Reshaping a helical minibinder against carbon monoxide dehydrogenase

The starting design was an 87-residue minibinder that laid two helices against carbon monoxide dehydrogenase from Mycobacteriales, in a sequence that may be just one domain of the enzyme. Every structure and outcome described here was predicted, and none rests on a binding measurement.

Target sequence: MNFDGTRLVEASPETTWDAIAEPATFLGLIPVVQDVSVQSSGEIRARCVFPLGLGKLHLTARVKCVERTPGESARFAGTALGDGVHVTFDNRIVLGAAPDPNSTTLRWTASVVLRGPVVGMTQHVAPLLVSQQIDTAFAAFVSHLGSV

Starting design: QSRFRAEQDERDLKILAAILEDFKYFRKRMRHHHHHHSHAERFDMRLFMNFLMSAFEMLRRQNADNGGNPEFRKLFEEIAEEVKELL

This is the structural model for those sequences.
Amino acid sequence: MNFDGTRLVEASPETTWDAIAEPATFLGLIPVVQDVSVQSSGEIRARCVFPLGLGKLHLTARVKCVERTPGESARFAGTALGDGVHVTFDNRIVLGAAPDPNSTTLRWTASVVLRGPVVGMTQHVAPLLVSQQIDTAFAAFVSHLGSV
Amino acid sequence: QSRFRAEQDERDLKILAAILEDFKYFRKRMRHHHHHHSHAERFDMRLFMNFLMSAFEMLRRQNADNGGNPEFRKLFEEIAEEVKELL
């Protein structure tokens, strides 16, 4: 599954980059993220609990910054595992100018692969559910920028 | 933006129709007389149902103002009835 978009955030490019450069600072604001830790390798580990129908889906995510150009772009890749679900993801964020110097344009892309015994049966609803989680992650990021 | 709204509605109607067919599939499996389901099969079926229910609830919220559209209303009512029969 591939997702992309462009968002305008009400923060300067410098402030926006500072947040992107340290993703562990805002990942904990995502509603489903229970805790976040940074490993000695620099890998970020996050425990996530997703409300899912009448139950919950427990995933442990591992995220690594795989490319970065300071002030311009960053790429994060990783996996999330649990409850018979395996997620592989690769995300890229590019900062751009906005007419207002206190605003920043974010162009983003996300590639998501879901695997598991149930996932083949859920392919028609999976993009909808993943897209919702992307929206909640972006809302948390915007909230973080507003508190800086 | 009526074209953008119409494209979103068409997408959501297609997903709702697929969800309805999946709930009907579940109901058929629950009614088969040779119900020898392993623990792994029951776990997989519960997880699948939970994915469908989450997608349905999300689409219902996103389309709360589409209750006057007969295609949406029909699908919401049919899916709600299928869910009721499974619970």
């Amino acid at each position: 599954m591939n997702f992309d978009g462009t968002r305008l955030v009400e923060a300067s490019p410098e402030t926006t980059w500072d947040a992107i450069a340290e993703p562990a600072t805002f990942l904990g604001l995502i509603p489903v993220v229970q805790d976040v830790s940074v490993q000695s390798s620099g890998e970020i580990r996050a425990r996530c609990v997703f409300p899912l129908g009448l139950g919950k889906l427990h995933l442990t995510a591992r995220v690594k910054c795989v490319e970065r150009t300071p002030g311009e772009s960053a790429r994060f890749a990783g996996t999330a595992l649990g409850d018979g679900v395996h997620v592989t993801f690769d995300n890229r964020i590019v900062l751009g100018a906005a007419p207002d110097p206190n605003s920043t344009t974010l162009r983003w892309t996300a590639s998501v692969v879901l695997r598991g015994p149930v996932v083949g049966m859920t392919q028609h609803v999976a993009p909808l559910l993943v897209s919702q989680q992307i929206d909640t992650a972006f809302a948390a990021f915007v909230s973080h920028l507003g508190s800086v | 933006q009526s074209r953008f709204r119409a494209e979103q509605d068409e997408r959501d109607l297609k997903i709702l129709a697929a969800i309805l067919e999946d709930f009907k599939y579940f109901r058929k499996r629950m009614r088969h007389h040779h119900h020898h389901h392993s623990h792994a099969e029951r776990f997989d079926m519960r997880l699948f149902m939970n994915f469908l229910m989450s997608a349905f609830e999300m689409l219902r919220r996103q389309n709360a103002d589409n209750g006057g559209n007969p295609e949406f209303r029909k699908l919401f009512e049919e899916i709600a009835e299928e869910v009721k029969e499974l619970l």

The binder's second helix made most of the interface. Its Leu47, Phe48, Phe51, Ala55, Met58 and Leu59 followed a largely hydrophobic, helical stretch of the target from Val118 to Gln132. Beside them, binder Asn50 and Ser54 hydrogen-bonded to the backbone of a target loop at Gly53 and Leu54. The binder's first helix lay along the edge, with Ala18 and Asp22 at target His124 and Ile19 at target Val125.

Each round applied a few replacements to the best binder so far, called the parent, and was judged against it.

1. The first round combined p.Ile19Met, p.Leu47Tyr and p.Phe51Leu. Ile19 had rested on target Val125, Leu47 on target Val118, and Phe51 among target Leu52, Thr122 and Leu129. The variant ranked far worse and was dropped. It could not be placed reliably on the target, so no contacts showed which of the three was responsible.

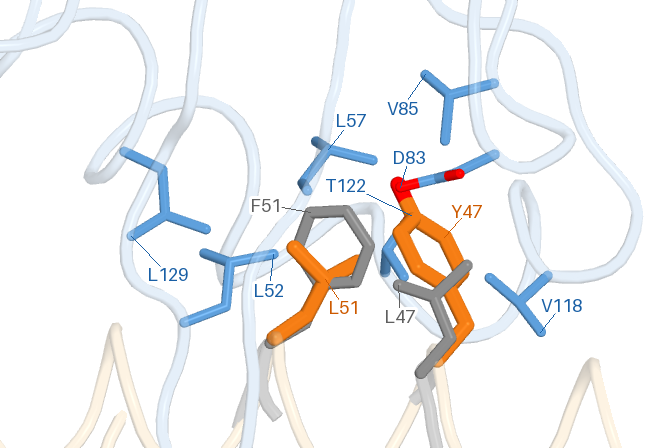
Binder p.Phe51Leu and p.Leu47Tyr near target Leu52, Val118, Thr122 and Leu129, with old side chains in gray, new ones in orange and target residues in blue. The close-ups each come from a single predicted structure, whose polar contacts are dashed; a bond that most other predictions lack is treated as absent in the text.

2. Next, p.Phe51Ala removed the ring that met target Leu52, Thr122 and Leu129, while p.Phe56Tyr changed a residue with no lasting target contact. The pair was predicted to be neutral, and the parent stayed. Ala51 only grazed the target, Tyr56 remained unengaged, and binder Met53 lost its contact with target Leu54. The large ring apparently contributed less than its central location suggested.

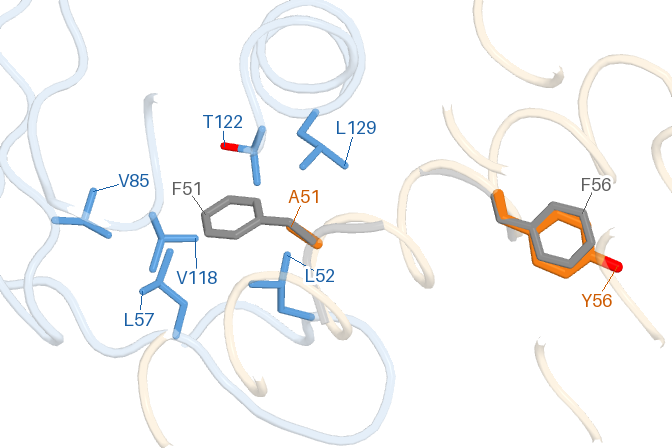
Binder p.Phe51Ala and p.Phe56Tyr, shown with target Leu52, Thr122 and Leu129.

3. The replacements p.Asp44Thr and p.Leu59Met altered residues lying against target Val118 and Leu128, respectively. The modelled interaction got weaker. Thr44 reached target Pro117 as well as Val118, Met59 still met target Leu128, and binder Met53 again left target Leu54. Since that loss had been tolerated in round 2, the contacts offered no clear explanation.

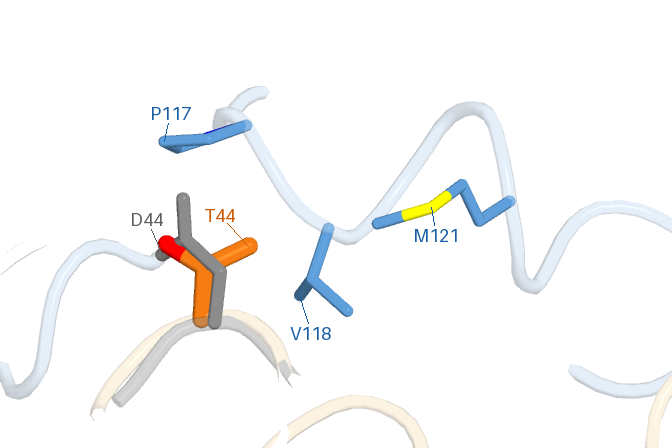
Binder p.Asp44Thr beside target Pro117, Val118 and Met121.

4. This round brought together p.Leu52His, p.Met53Leu and p.Ala55Asp. Binder Leu52 had brushed target His124, Met53 had leaned on target Leu54, and Ala55 had faced target Val125. The set was predicted to be strongly deleterious, and no dependable complex emerged. Pressing a charged aspartate against valine was a plausible cause, because a carboxylate gives up water there and gains no polar partner.

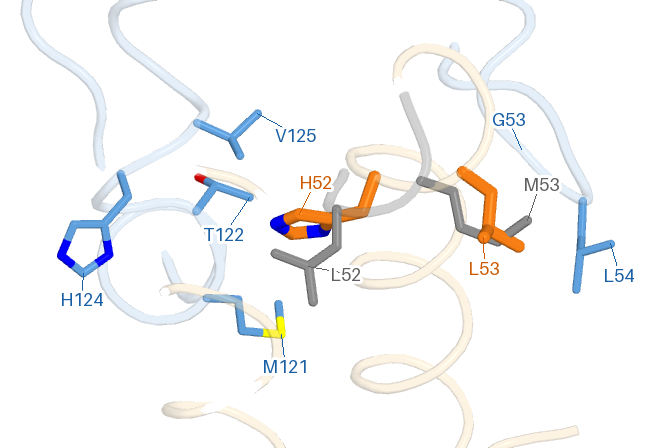
Binder p.Met53Leu and p.Leu52His with target Gly53, Leu54, His124 and Val125.

5. With p.Ile19Val and p.Met58Gln, the side chain on target Val125 became shorter, and the one spanning target Leu128, Leu129 and Gln132 became polar. The design ranked about level with the parent and was not kept. Val19 made only glancing contact. Gln58 gave up target Leu129, which binder Ser54 now touched, but hydrogen-bonded to target Gln132. The new bond may have offset the lost packing.

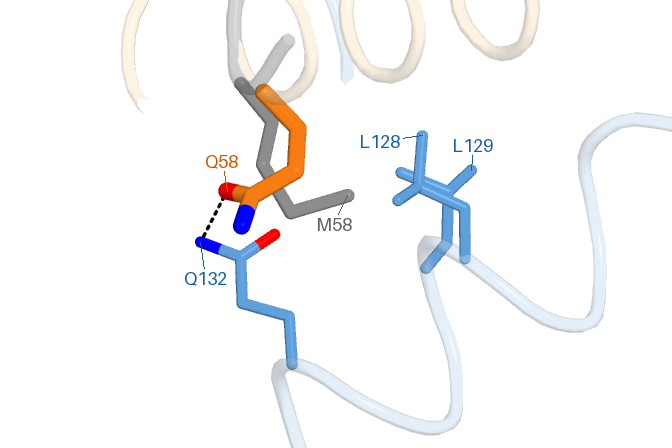
Binder p.Met58Gln next to target Leu128, Leu129 and Gln132.

6. Here p.Phe51Met put a flexible chain in place of the ring among target Leu52, Thr122 and Leu129, and p.Leu59Tyr changed the residue on target Leu128. Together they were predicted to weaken binding. Met51 additionally reached target Val125 and Ala126, and Tyr59 stayed on target Leu128. Binder Tyr25 and Asp44 even picked up target Met121 and Pro117, respectively. Touching more of the target evidently did not guarantee a better fit.

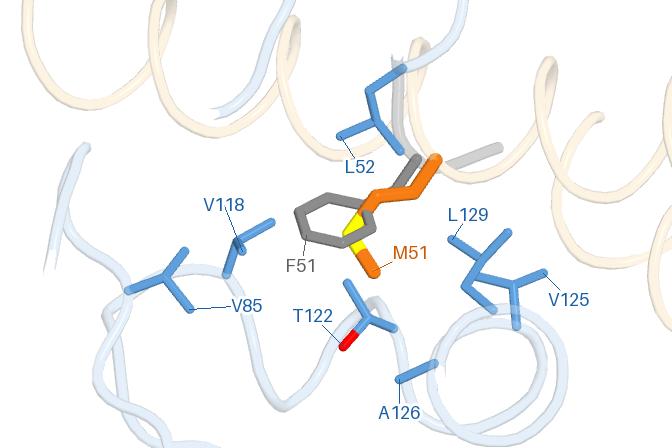
Binder p.Phe51Met among target Leu52, Thr122, Val125, Ala126 and Leu129.

7. Two leucines came in through p.Ile15Leu and p.Met53Leu. Ile15 had only skimmed target His124 and Val125, while Met53 had rested on target Leu54. This design ranked better and became the parent. Leu15 settled against both of those helical target residues, and Leu53 covered target Gly53 as well as Leu54. Leucine branches farther from the backbone than isoleucine and is less flexible than methionine, so either position could have gained a snugger fit.

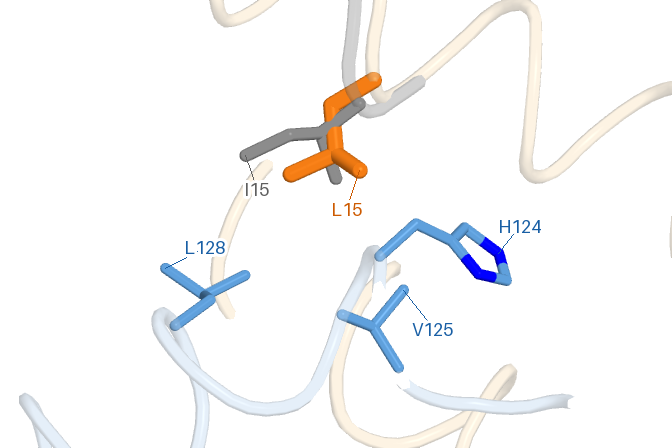
Binder p.Ile15Leu beside target His124, Val125 and Leu128.

8. The new parent received p.Phe48Leu, p.Leu59Phe and p.Leu87Ala. Phe48 had covered target Val118, Met121 and Thr122, Leu59 had met target Leu128, and the terminal Leu87 had touched target Leu54. Predicted binding diminished sharply. Leu48 no longer reached target Thr122 and Ala87 fell out of contact, although Phe59 kept target Leu128. Shrinking two side chains probably loosened the packing on both the target's helix and its loop.

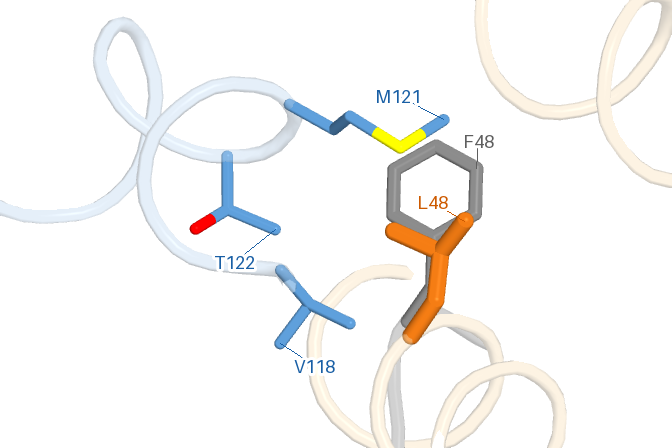
Binder p.Phe48Leu with target Val118, Met121 and Thr122.

9. The next set was p.Leu52Gly, p.Leu53Phe and p.Leu59Met. In order, the old residues had grazed target His124, covered target Gly53 and Leu54, and touched target Leu128. The result ranked far worse, with no trustworthy placement on the target. Glycine may have destabilized the binder's main helix, or phenylalanine may have crowded the target loop.

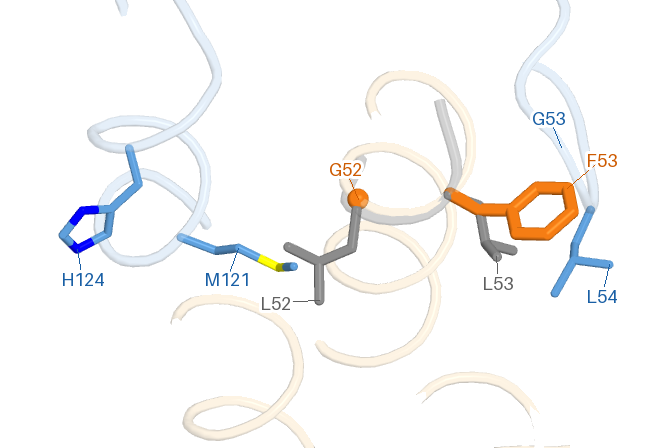
Binder p.Leu53Phe and p.Leu52Gly near target Gly53, Leu54, Met121 and His124.

10. Both p.Ser54Val and p.Met58Trp added bulk. Ser54 had hydrogen-bonded to the backbone of target Gly53, and Met58 had lain across target Leu128, Leu129 and Gln132. The modelled interaction became much weaker. Val54 met target Leu52 and Leu129 but had no hydroxyl for the bond, and Trp58 lost target Leu129. Binder Asn50 also lost its backbone bond to target Gly53, and binder Leu15 left target His124. New hydrophobic contacts nearby seemingly could not make up for the loosened hold on the loop.

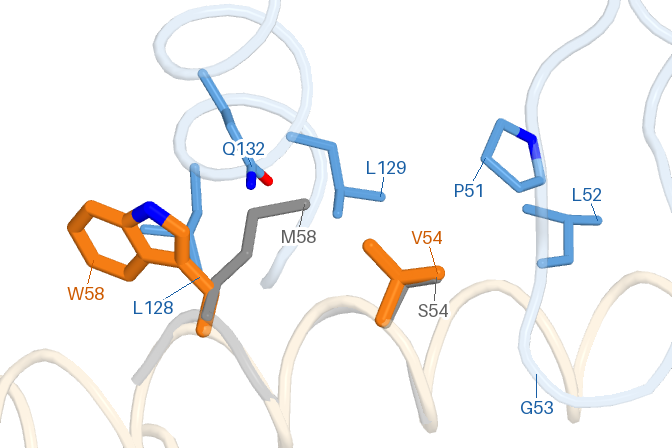
Binder p.Ser54Val and p.Met58Trp with target Leu52, Gly53, Leu128, Leu129 and Gln132.

11. This round paired p.Leu15Ile, a reversion at the contact with target His124 and Val125, with p.Asn50Ser. Asn50 had touched target Leu52 and bonded to the backbone of target Gly53 and Leu54. The combination was predicted to be deleterious. Ile15 returned to a light touch, while Ser50 kept the bond to target Leu54 but lost target Gly53. Either loss could have outweighed the packing gained by binder Arg46, Met49 and Phe51.

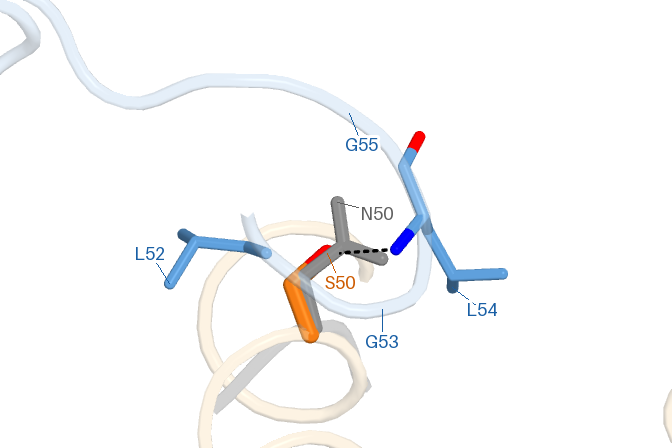
Binder p.Asn50Ser along target Leu52, Gly53, Leu54 and Gly55.

12. In p.Phe51Tyr, the ring among target Leu52, Val85, Thr122 and Leu129 gained a hydroxyl, and in p.Ser54Leu, the residue bonded to target Gly53 lost one. The variant ranked far worse and gave no convincing bound structure. As in round 10, a larger nonpolar residue at binder position 54 may have disturbed the bonding to the loop, though burying tyrosine's hydroxyl could also have been costly.

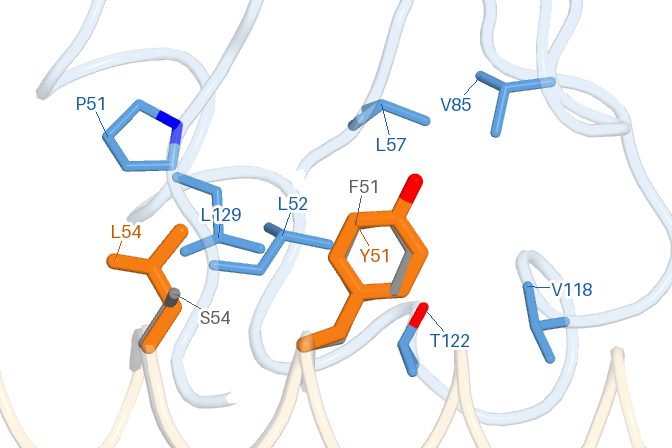
Binder p.Phe51Tyr and p.Ser54Leu near target Leu52, Val85, Thr122 and Leu129.

13. Then came p.Phe43Leu, p.Phe51Glu and p.Ala55Met. Phe43 had leaned on target Asp83, Phe51 on the patch around target Leu52 and Leu129, and Ala55 on target Val125. These replacements were predicted to weaken binding greatly. The binder shifted, with Leu43 out of contact and its Asp44 and Leu47 pulled off target Val118. Glu51 only brushed target Leu52 and the adjoining loop, while Met55 met target Leu52 and Val125. A charge facing a hydrophobic patch, extra bulk at position 55, or both probably drove the movement.

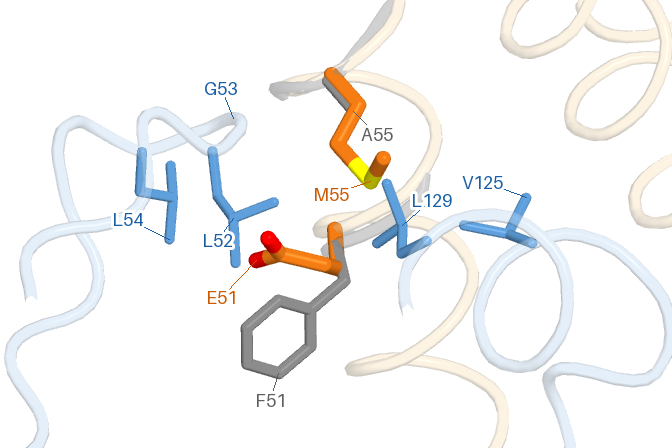
Binder p.Phe51Glu and p.Ala55Met with target Leu52, Gly53, Leu54 and Val125, the parent overlaid on the variant's pose.

14. Three valines entered as p.Asp44Val, p.Leu47Val and p.Leu52Val. Asp44 and Leu47 had shared target Val118, and binder Leu52 had skimmed target His124. The design ranked worse. Val44 and Val47 both kept target Val118, and Val44 added target Pro117, but Val52 made no lasting contact and binder Leu87 left target Leu54. Valine is a relatively poor helix former, so three in one helix may have been a burden.

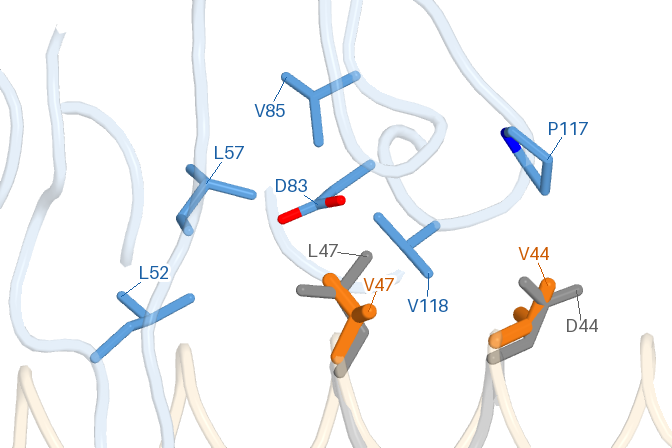
Binder p.Leu47Val and p.Asp44Val beside target Val85, Pro117 and Val118.

15. This round made p.Asp22Tyr, p.Leu47Val and p.Phe48Asn. Asp22 had hydrogen-bonded to target His124, Leu47 had touched target Val118, and Phe48 had covered target Val118, Met121 and Thr122. Binding was predicted to diminish. Tyr22 lay against target Met121 instead, Val47 made only faint contacts, and Asn48 bonded to target Thr122 and the backbone of target Pro117. Those bonds, even with extra packing from binder Asp44 and Leu52, apparently did not repay the lost hydrophobic cover and histidine bond.

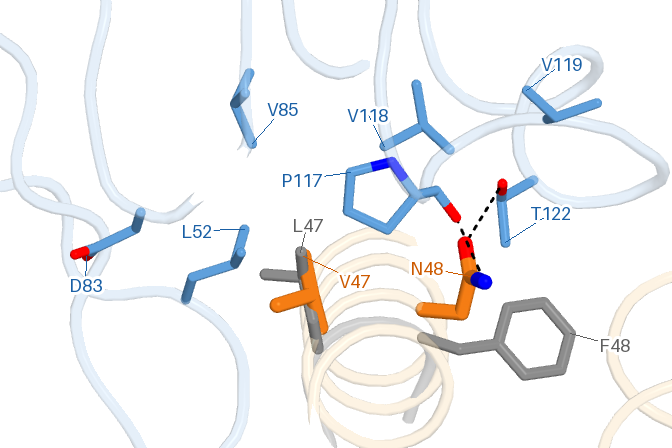
Binder p.Phe48Asn and p.Leu47Val with target Pro117, Val118 and Thr122.

16. The parent next took p.Ala18Arg, p.His37Leu and p.Phe51Ala. Ala18 had been just within reach of target His124, His37 had sat unengaged in a binder loop, and Phe51 had met target Leu52, Val85, Thr122 and Leu129. The modelled interaction got stronger, and all three were carried forward. Arg18 lay against target His124 and hydrogen-bonded to it, Leu37 stayed off the target, and Ala51 touched it only lightly. Because Ala51 had been part of a neutral pair in round 2, arginine seemed the likeliest contributor, though it was never tested alone.

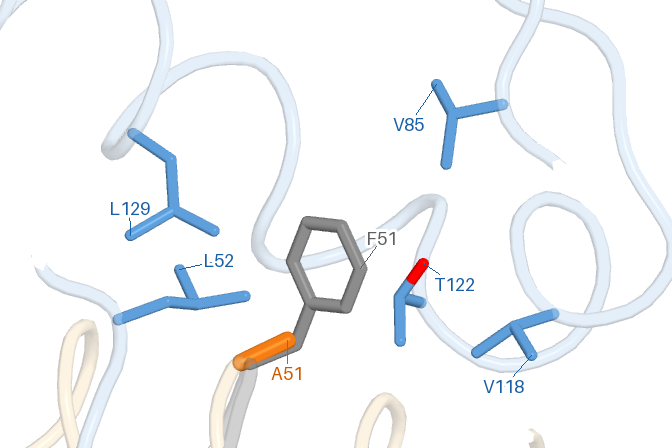
Binder p.Phe51Ala among target Leu52, Val85, Thr122 and Leu129.

17. The pair p.Phe48His and p.Asn50Thr changed the ring on target Met121 and Thr122 and the residue bonded to target Gly53 and Leu54. It was predicted to be severely deleterious. No reliable complex was available to inspect, but a more polar ring on methionine and a branched threonine against the loop were both plausible liabilities.

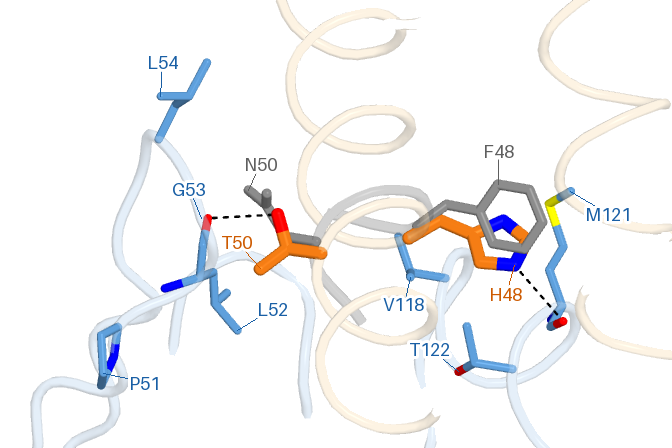
Binder p.Asn50Thr and p.Phe48His near target Gly53, Leu54, Met121 and Thr122.

18. In this round, p.Met58Ile changed the residue across target Leu128, Leu129 and Gln132, and p.Arg61Asp reversed a charge that had no regular partner on the target. The two were predicted to boost binding, giving a new parent. Ile58 touched the same target residues and Asp61 stayed clear, so the contacts did not explain the gain. A less flexible hydrophobic side chain or a longer-range charge effect might have helped.

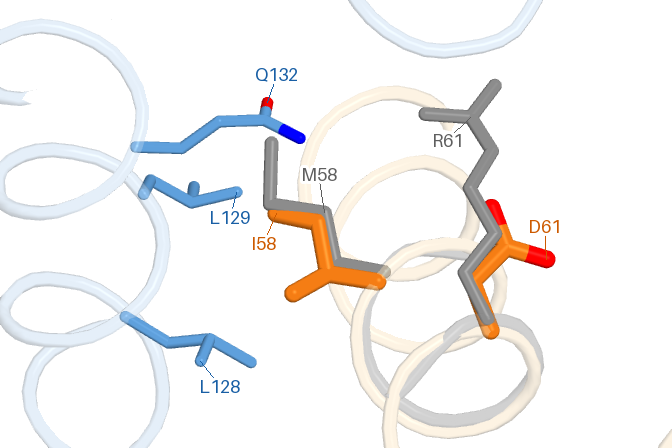
Binder p.Met58Ile and p.Arg61Asp with target Leu128, Leu129 and Gln132.

19. The replacements p.Arg3Lys, p.Leu47Phe and p.Glu57Trp arrived together. Of the old residues, only Leu47 had held a contact, with target Val118. The predicted effect was neutral, and the parent was retained. Phe47 extended to target Leu52, Val85 and Thr122, Trp57 lay on target Gly53 and Leu54, and binder Ala51 closed on target Thr122, while Lys3 remained unengaged. The contacts gave no reason why this wider footprint brought no advantage.

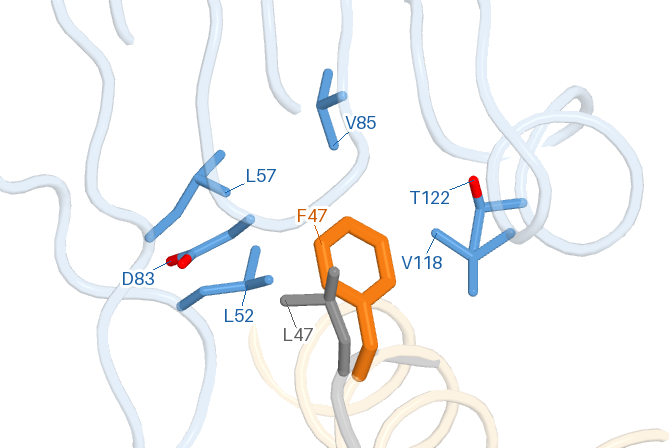
Binder p.Leu47Phe among target Leu52, Val85, Val118 and Thr122.

The best design overall came from round 18. It carried p.Ile15Leu, p.Ala18Arg, p.His37Leu, p.Phe51Ala, p.Met53Leu, p.Met58Ile and p.Arg61Asp, ranked far better than the start, and had a confidently predicted interface.

Final design: QSRFRAEQDERDLKLLARILEDFKYFRKRMRHHHHHLSHAERFDMRLFMNALLSAFEILRDQNADNGGNPEFRKLFEEIAEEVKELL

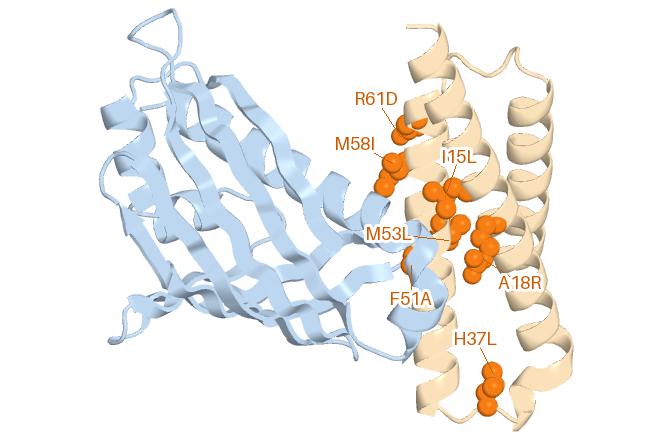
The whole final complex, with the target in pale blue, the binder in pale orange and side chains that differ from the start as orange spheres.

Because replacements always came in groups, this target's preferences at single positions remain inferences. At the target's Gly53 and Leu54 loop, the predictions favored backbone hydrogen bonds from binder Asn50 and Ser54, flanked by binder Leu53 and Leu87. Along the target's helical stretch they favored well-fitted hydrophobic residues: Leu47 on target Val118, the Phe48 ring on target Met121 and Thr122, a small Ala55 on target Val125, and Ile58 and Leu59 around target Leu128. At the edge, they favored surrounding target His124 with binder Leu15, Arg18 and a hydrogen-bonding Asp22. Alanine was enough at binder position 51.

The predictions disfavored designs with acidic residues at binder positions 51 or 55, larger nonpolar residues at 54, or glycine or several valines in the second helix. Every design that replaced binder Asp44, Phe48, Asn50, Leu52 or Leu59 also ranked worse. Above all, they favored keeping the bonds to the loop and refining the fit around them over simply touching more of the target.